# Tuning an antibody Fv against ferrous iron transport protein A

Our target is ferrous iron transport protein A, from the Terrabacteria group.

Target sequence: MILPIANTERDYVILEVAGTDKLRQYLASLGIIKGKSLRIMSQGKTGTIILVNETRLALNYDIAKLITIA

Starting Fv, with heavy (HC) and light (LC) chains each numbered sequentially: VH: QVQLQQSGAELVKPGASVKISCKASGVNLDYDTINWVKQRPGKGLEWIGQIAVILDKTNYNGKFKGKATLTADKSSSTAYMQLSSLSSEDSAVYFCARERLFVLLGAMDYWGQGTSVTVSS VL: DIQMTQTTSSLSASLGDRVTISCRASQDIDKRLNWYQQKPDGTVKLLIYYASDLSSGVPSRFSGSGSGTDYSLTISNLEQEDIATYFCQQAADYPYTFGGGTKLEIK

Modelled complex:
């Protein structure tokens, strides 16, 4: 499922990250890459807040929809 | 170390336009959002808008649509704000401020020194 | 737009005091709340982001708390350099909006 529709307060594994090469490289540098775990902290109008590698990130919908999780 | 250096004070006539520059050093504009904030004397802070270069995206406060135009030049690490059709209500100090994309959760961790714009009658 | 209210516009305290500055949002902002310090010379510094996270290089005598609509900035062991105006800012919805500011003076 894509990140924006997933339940909060749960851990997920990243299955796929779409987008341009440059965007994917930046996301990977922040820990958003296939095989890494994330926790969804909140879902809101400005996007999804996740915890990955002990770092909180705020991803707007246009970016969050590029991330497939299980 | 991150530094944002803004262009100097502007004294302009009503109806004119001004373009304020914000030169970044110690940052990669690809990975930052540059926000712009207005402060009138004795008043609080108003968010004008932002530009995120890697997303090819600008967001404006609706109050400033048609007034402010935000651009950036990656080769010079410089962001710009143009203010058009100036009136006395546009007399203010204008700040540029960095937000590290996705990491700072909408917070602006480094601010320029401010640019004073005075619109004379 | 989300309205941010700082009810106290000015505050006077003594060196070494603990002060608390309040900020209220017109709706739940889910800790998407930042605090800034503006010195008398006009320079602006980020103190706190995400309601309680201390920005790099900020002294630990600054702390933030709150959830939902109600947030606070606490300054412990007040120092002369803390003379400034303090602003809250929400990042829960566009446009980003600021509180009206709380001016701190030391007597």
């Amino acid at each position: 499922m894509i990140l924006p529709i997933a339940n909060t307060e749960r851990d997920y594994v990243i299955l796929e990250v779409a987008g341009t090469d440059k965007l994917r490289q930046y996301l990977a540098s922040l820990g958003i890459i296939k095989g890494k775990s994330l926790r969804i902290m909140s879902q809101g109008k400005t996007g999804t807040i996740i915890l990955v590698n002990e770092t909180r990130l705020a991803l707007n919908y246009d970016i969050a929809k590029l991330i497939t999780i299980a | 170390q991150v530094q944002l250096q803004q262009s100097g004070a502007e004294l302009v006539k009503p109806g004119a336009s001004v373009k304020i520059s914000c030169k970044a050093s110690g940052v990669n504009l690809d990975y930052d959002t540059i926000n712009w904030v207005k402060q009138r004397p004795g008043k609080g802070l108003e968010w004008i808008g932002q530009i995120a270069v890697i997303l090819d995206k600008t967001n404006y406060n609706g109050k400033f649509k048609g007034k402010a135009t935000l651009t950036a030049d990656k080769s010079s690490s410089t962001a710009y704000m143009q203010l058009s059709s100036l009136s006395s209500e546009d007399s203010a100090v204008y700040f540029c401020a960095r937000e590290r994309l996705f990491v700072l959760l909408g917070a602006m961790d480094y601010w320029g020194q401010g640019t004073s714009v005075t619109v004379s009658s | 737009d989300i309205q941010m209210t700082q009810t106290t516009s000015s505050l006077s305290a003594s060196l070494g005091d603990r002060v608390t500055i309040s900020c209220r949002a017109s709706q739940d902002i889910d800790k998407r709340l930042n605090w800034y310090q503006q010195k008398p010379d006009g320079t602006v510094k980020l103190l706190i982001y995400y309601a309680s996270d201390l920005s790099s290089g900020v002294p630990s005598r600054f702390s933030g708390s709150g959830s939902g609509t109600d947030y606070s900035l606490t300054i412990s062991n007040l120092e002369q350099e803390d003379i400034a105006t303090y602003f809250c800012q929400q990042a829960a919805d566009y446009p980003y909006t600021f509180g009206g500011g709380t001016k701190l003076e030391i007597k």

Every structure and outcome here is computed rather than measured, with each mutation judged by how a prediction model scores the interface.

## HC Y31N

We begin in CDR-H1, where HC Tyr31 rests against the target's helical Tyr26. With asparagine there, the mutant scores about the same. HC Asn31 still reaches Tyr26, so this contact apparently needs no ring. We keep the parent sequence.

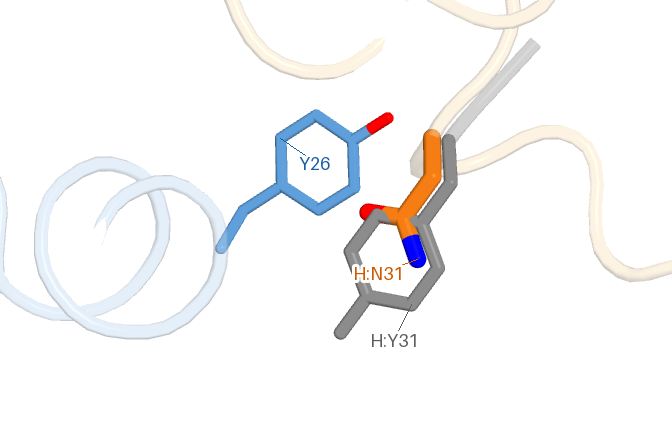
HC Y31N beside target Tyr26, with the old side chain gray, the new one orange and target residues blue. Here and below, any dashes link polar atoms that lie close in one sampled model; the text follows the consensus of the predictions, so the two can differ.

## LC R32W

In CDR-L1, LC Arg32 hydrogen-bonds to target Ser42, Thr46 and the Gly47 backbone, and touches Ile49. Tryptophan leaves the score essentially level. It keeps the Ser42 bond and lies against Gly44, Thr46, Gly47 and Ile49, so packing may offset the lost hydrogen bonds. Arginine stays.

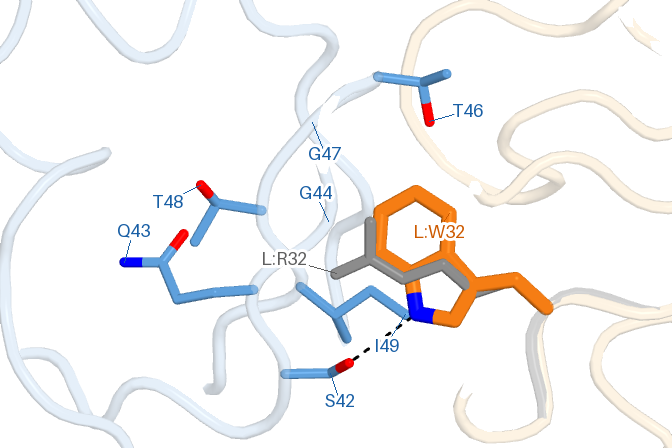
LC R32W near target Ser42, Thr46, Gly47 and Ile49, with the old binder overlaid on the new pose.

## HC V103F

Now to CDR-H3, where HC Val103 touches only target Leu30. The phenylalanine mutant is superior by the score and becomes the parent sequence.

The ring spans target Leu30 and Leu57, plausibly burying more hydrophobic surface. Its neighbors change too: HC Leu105 gains target Thr46, Gly47 and Asn60, while HC Leu101 lets go of Tyr26.

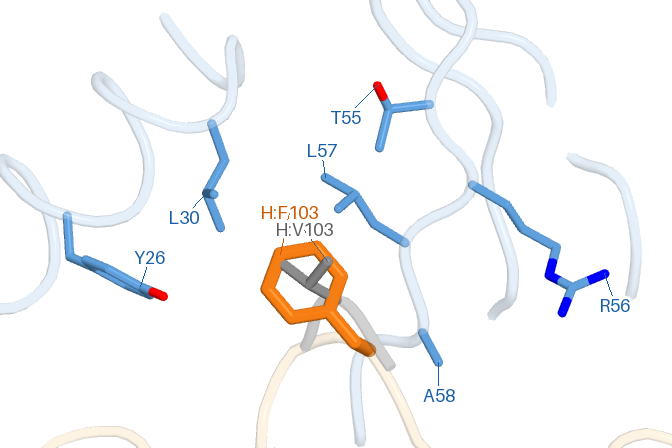
HC V103F with target Leu30, Leu57 and their neighbors.

## HC L105D

Next, aspartate replaces HC Leu105, which sits against target Thr46, Gly47 and Asn60. By the score, this is inferior. HC Asp105 contacts target Ile49 and Ala58 instead, where stripping water from an unpaired charge is probably costly. We retain leucine.

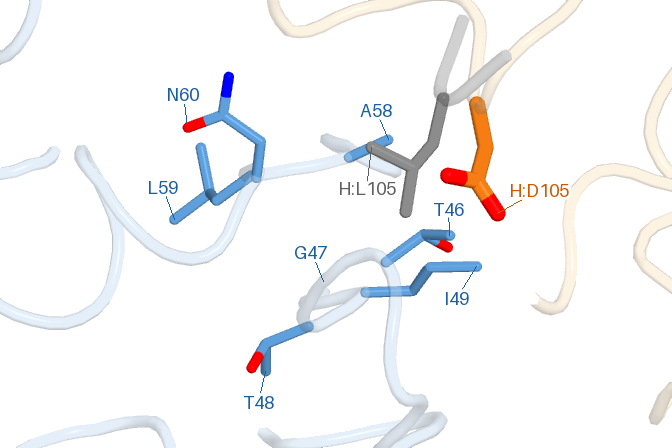
HC L105D among target Thr46, Gly47, Ile49, Ala58 and Asn60.

## HC T33I and LC R32Y

HC Thr33, in CDR-H1, has no steady partner, while LC Arg32 bonds to target Ser42, Thr46 and Gly47. Changing both gives an inferior score, and neither mutation is kept.

HC Ile33 only grazes target Asn60. LC Tyr32 holds Ser42 and meets Gly44 and Ile49, but drops the other two hydrogen bonds. Tryptophan lost those without penalty, so their loss alone is an incomplete explanation.

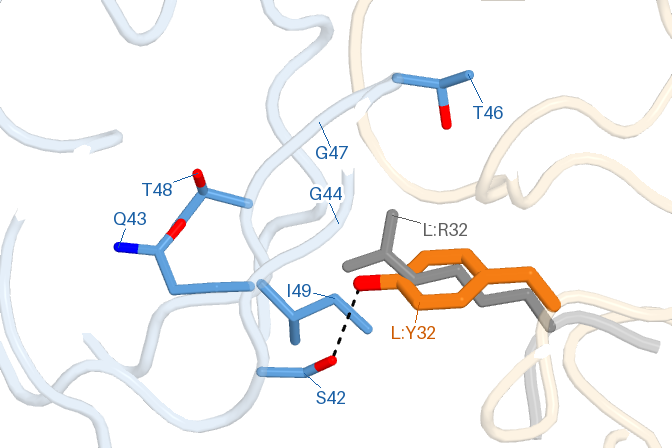
LC R32Y beside target Ser42, Gly44, Thr46, Gly47 and Ile49.

## HC Y31F and LC R32Y

Here the same replacement of LC Arg32 accompanies removal of the hydroxyl from HC Tyr31, the neighbor of target Tyr26. The mutant is inferior by the score, so the parent sequence stands.

HC Phe31 touches target Lys22 and Tyr26, LC Tyr32 again keeps only its Ser42 bond, and HC Leu105 loses Thr46 and Asn60. Suspicion falls on the shared R32Y, though we never see it alone.

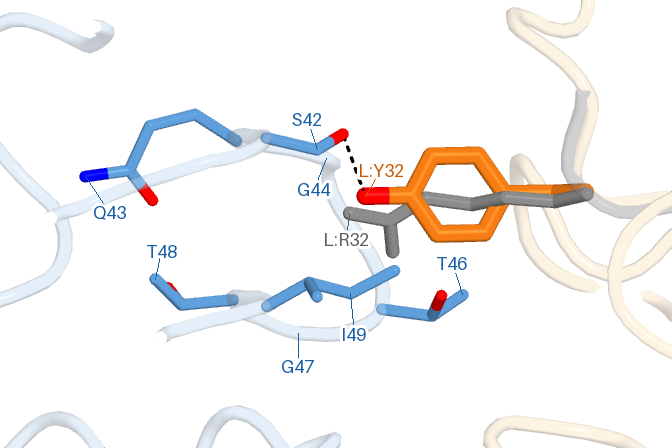
LC R32Y with the target segment from Ser42 to Ile49.

## HC Y31F and HC A52I

Now Y31F, facing target Tyr26, is paired with a mutation of CDR-H2's HC Ala52, which has no lasting contact. This combination proves superior by the score, and both mutations carry forward.

HC Phe31 stays on Tyr26, while HC Ile52 reaches target Asn60 and Asp62. HC Leu55 also meets Asp62, and LC Tyr94 hydrogen-bonds to Asn60. The larger isoleucine may fill unused space, but we cannot divide the credit.

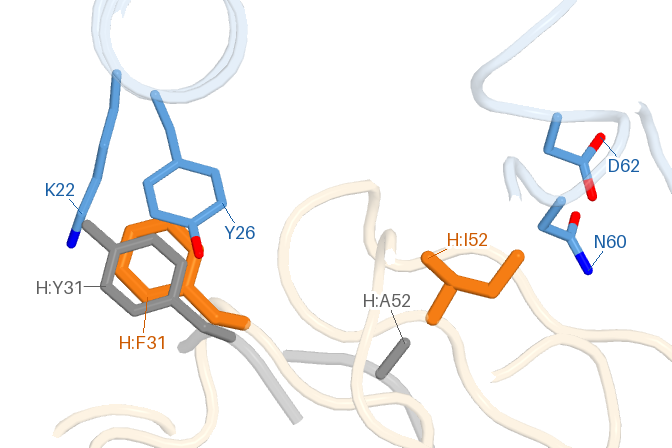
HC Y31F and A52I with target Lys22, Tyr26, Asn60 and Asp62.

## HC N28S and HC F31V

In CDR-H1, HC Asn28 makes no regular target contact, and HC Phe31 leans on target Tyr26. With serine and valine, the score is comparable. HC Ser28 remains unengaged, while HC Val31 meets Tyr26, joined by HC Asp30 and HC Ile54, which may compensate for the missing ring. We adopt neither.

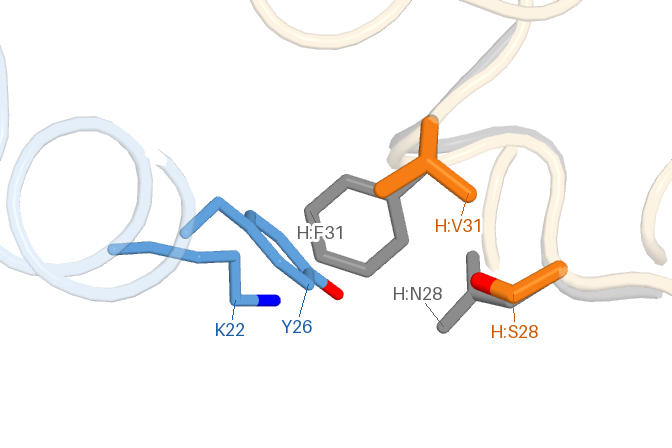
HC N28S and F31V with target Lys22 and Tyr26.

## LC D53Y and LC Y96F

LC Asp53, in CDR-L2, forms a salt bridge with target Arg56, and LC Tyr96, in CDR-L3, contacts Thr46. The double mutant ties with the parent sequence, which we keep. LC Tyr53 lies against Arg56, perhaps substituting packing for charge pairing, while LC Phe96 only brushes Thr46.

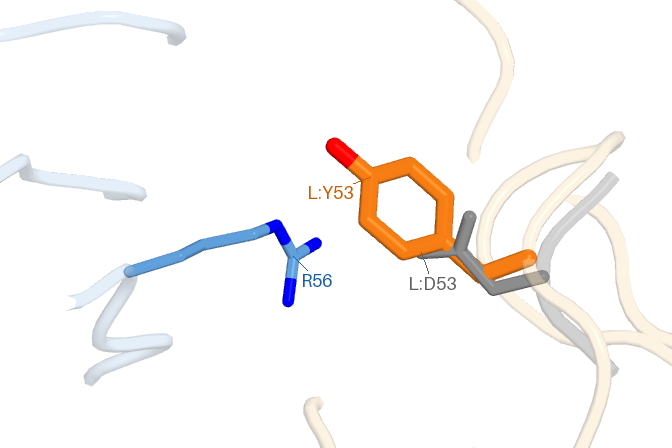
LC D53Y beside target Arg56.

## HC F102W and HC L105G

HC Phe102 nestles among target Leu23, Tyr26, Leu27, Leu30, Leu59 and Ile63, and makes a backbone hydrogen bond with Ala58. HC Leu105 covers Thr46, Gly47 and Asn60. This mutant is far inferior by the score and is discarded.

HC Trp102 keeps all those contacts except Ile63, but HC Gly105 scarcely reaches even Ala58. Lost leucine packing and a more flexible loop are plausible causes, though tryptophan's bulk could contribute.

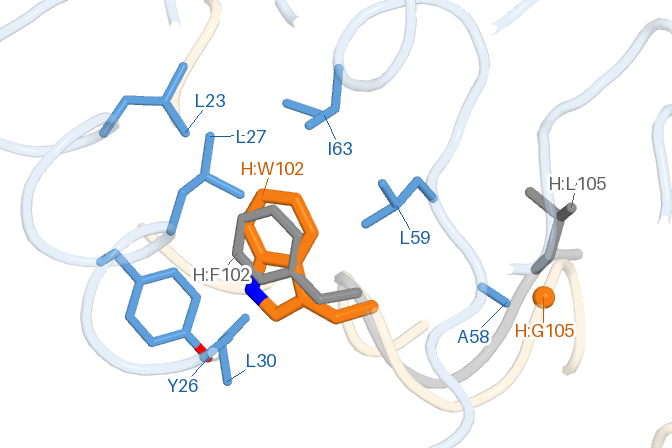
HC F102W and L105G with target Leu23, Tyr26, Leu27, Leu30, Ala58, Leu59 and Ile63.

## HC F103L and LC Y50D

HC Phe103 bridges target Leu30 and Leu57, while CDR-L2's LC Tyr50 rests on Ile49 and Arg56. Replacing both makes little difference to the score. Their packing gives way to polar contacts with target Arg56: a backbone hydrogen bond from HC Leu103 and a salt bridge from LC Asp50. The trade seems even, and the parent sequence stays.

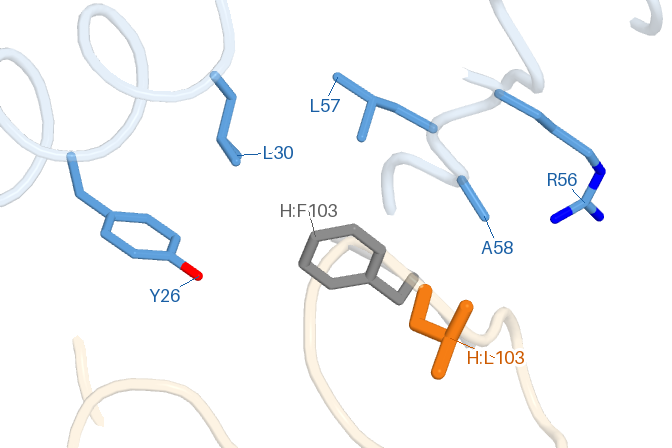
HC F103L near target Leu30, Arg56 and Leu57.

## HC D32N and HC F102A

HC Asp32, in CDR-H1, has no stable partner, whereas HC Phe102 occupies the target's hydrophobic patch around Leu23, Leu27 and Leu59. The mutant comes out superior by the score and becomes our parent sequence.

HC Asn32 remains unengaged. HC Ala102 keeps only the backbone bond to target Ala58, while HC Leu101 regains its packing and backbone hydrogen bond with Tyr26. Perhaps the loop settles more easily, or removing a charge helps. The contacts alone do not explain the gain.

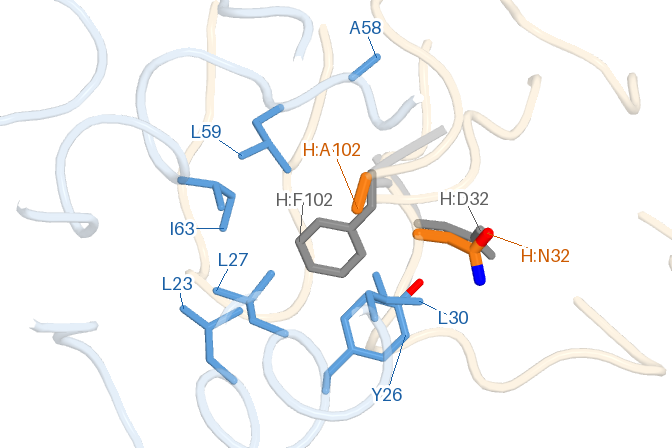
HC D32N and F102A with target Leu23, Tyr26, Leu27, Leu30, Ala58, Leu59 and Ile63.

## LC D53E

We return to LC Asp53 and its salt bridge with target Arg56. Lengthening it to glutamate leaves the score about unchanged. LC Glu53 finds no steady contact, suggesting that the bridge contributes little. Aspartate remains.

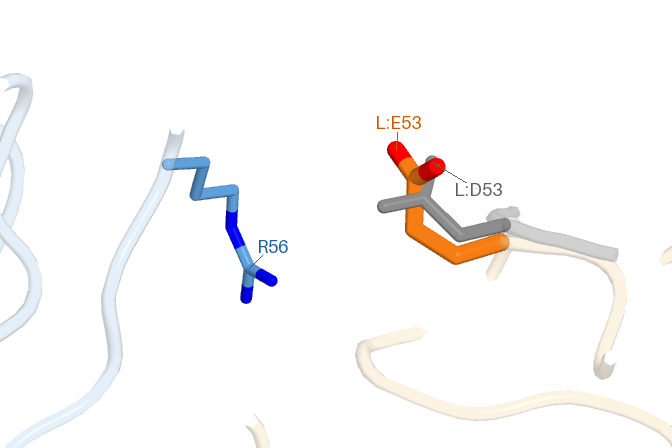
LC D53E near target Arg56.

## HC F31W and LC R32Y

HC Phe31 now touches target Lys22 and Tyr26, and LC Arg32 bonds to Ser42 and Gly47. The double mutant scores on a par with the parent sequence and is not adopted.

HC Trp31 adds target Leu23, while LC Tyr32 keeps Ser42 and meets Ile49. Either tryptophan offsets a cost, or tyrosine is harmless in this background.

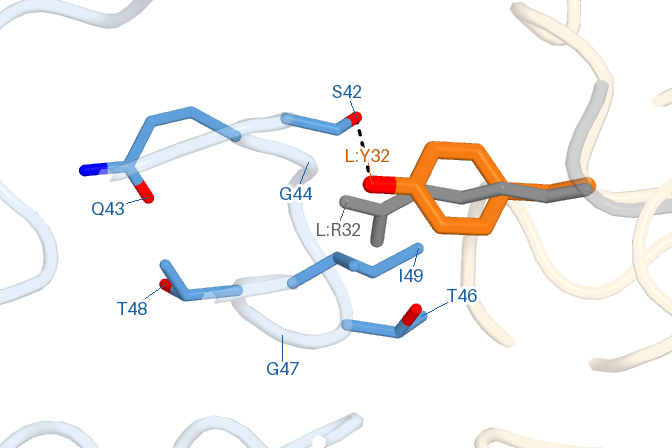
LC R32Y among target Ser42, Gly47, Ile49 and nearby residues.

## HC F103V and LC D93N

HC Phe103 covers target Leu30 and Leu57, and CDR-L3's LC Asp93 forms a salt bridge with Lys45. With valine and asparagine, the score hardly moves, so we keep the parent sequence.

HC Val103 loses Leu57 but takes over the Ala58 backbone bond from HC Ala102. LC Asn93 only skims target Lys45 and Thr46. Phenylalanine's earlier advantage may therefore depend on the surrounding loop.

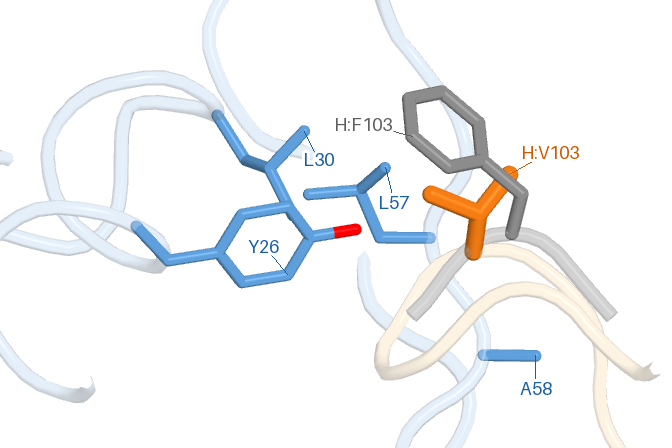
HC F103V with target Tyr26, Leu30, Leu57 and Ala58.

## The resulting design

The best design carries HC Y31F, D32N, A52I, F102A and V103F, with LC unchanged. It is far superior to the start by the score, and its interface is predicted with confidence.

Final sequence: VH: QVQLQQSGAELVKPGASVKISCKASGVNLDFNTINWVKQRPGKGLEWIGQIIVILDKTNYNGKFKGKATLTADKSSSTAYMQLSSLSSEDSAVYFCARERLAFLLGAMDYWGQGTSVTVSS VL: DIQMTQTTSSLSASLGDRVTISCRASQDIDKRLNWYQQKPDGTVKLLIYYASDLSSGVPSRFSGSGSGTDYSLTISNLEQEDIATYFCQQAADYPYTFGGGTKLEIK

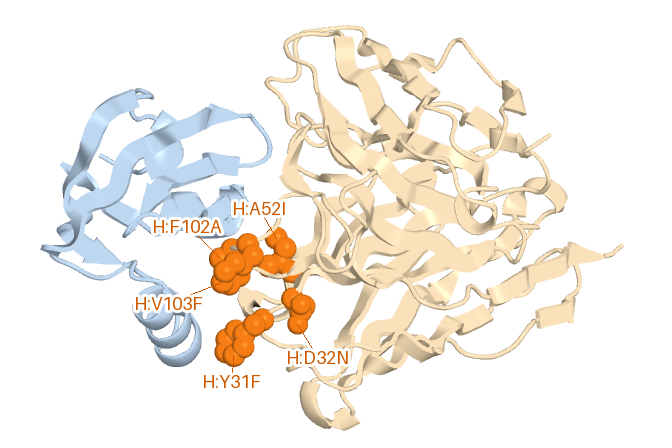
The whole final complex, with the target pale blue, the binder pale orange and side chains that differ from the start as orange spheres.

## What this target wants

The predictions favor a largely hydrophobic CDR-H3: HC Leu101 on target Tyr26 and Ile63, HC Phe103 on Leu30 and Leu57, and HC Leu105 on Thr46, Gly47 and Asn60. The loop's backbone bonds to target Ala58, and alanine suffices at HC 102, at least alongside HC Asn32. Isoleucine at HC 52, near target Asp62, is favored together with HC Phe31, although HC 31 tolerates varied side chains.

Around this core, the model pairs HC Asp30 with target Lys22, HC Lys57 with Asp62, and LC Arg32 with Ser42 and Gly47. The light chain's salt bridges to target Arg56 and Lys45 appear dispensable.

The predictions argue against aspartate at HC 105, and most strongly against glycine there combined with tryptophan at HC 102. Tyrosine at LC 32 shows no predicted advantage in any pairing tried.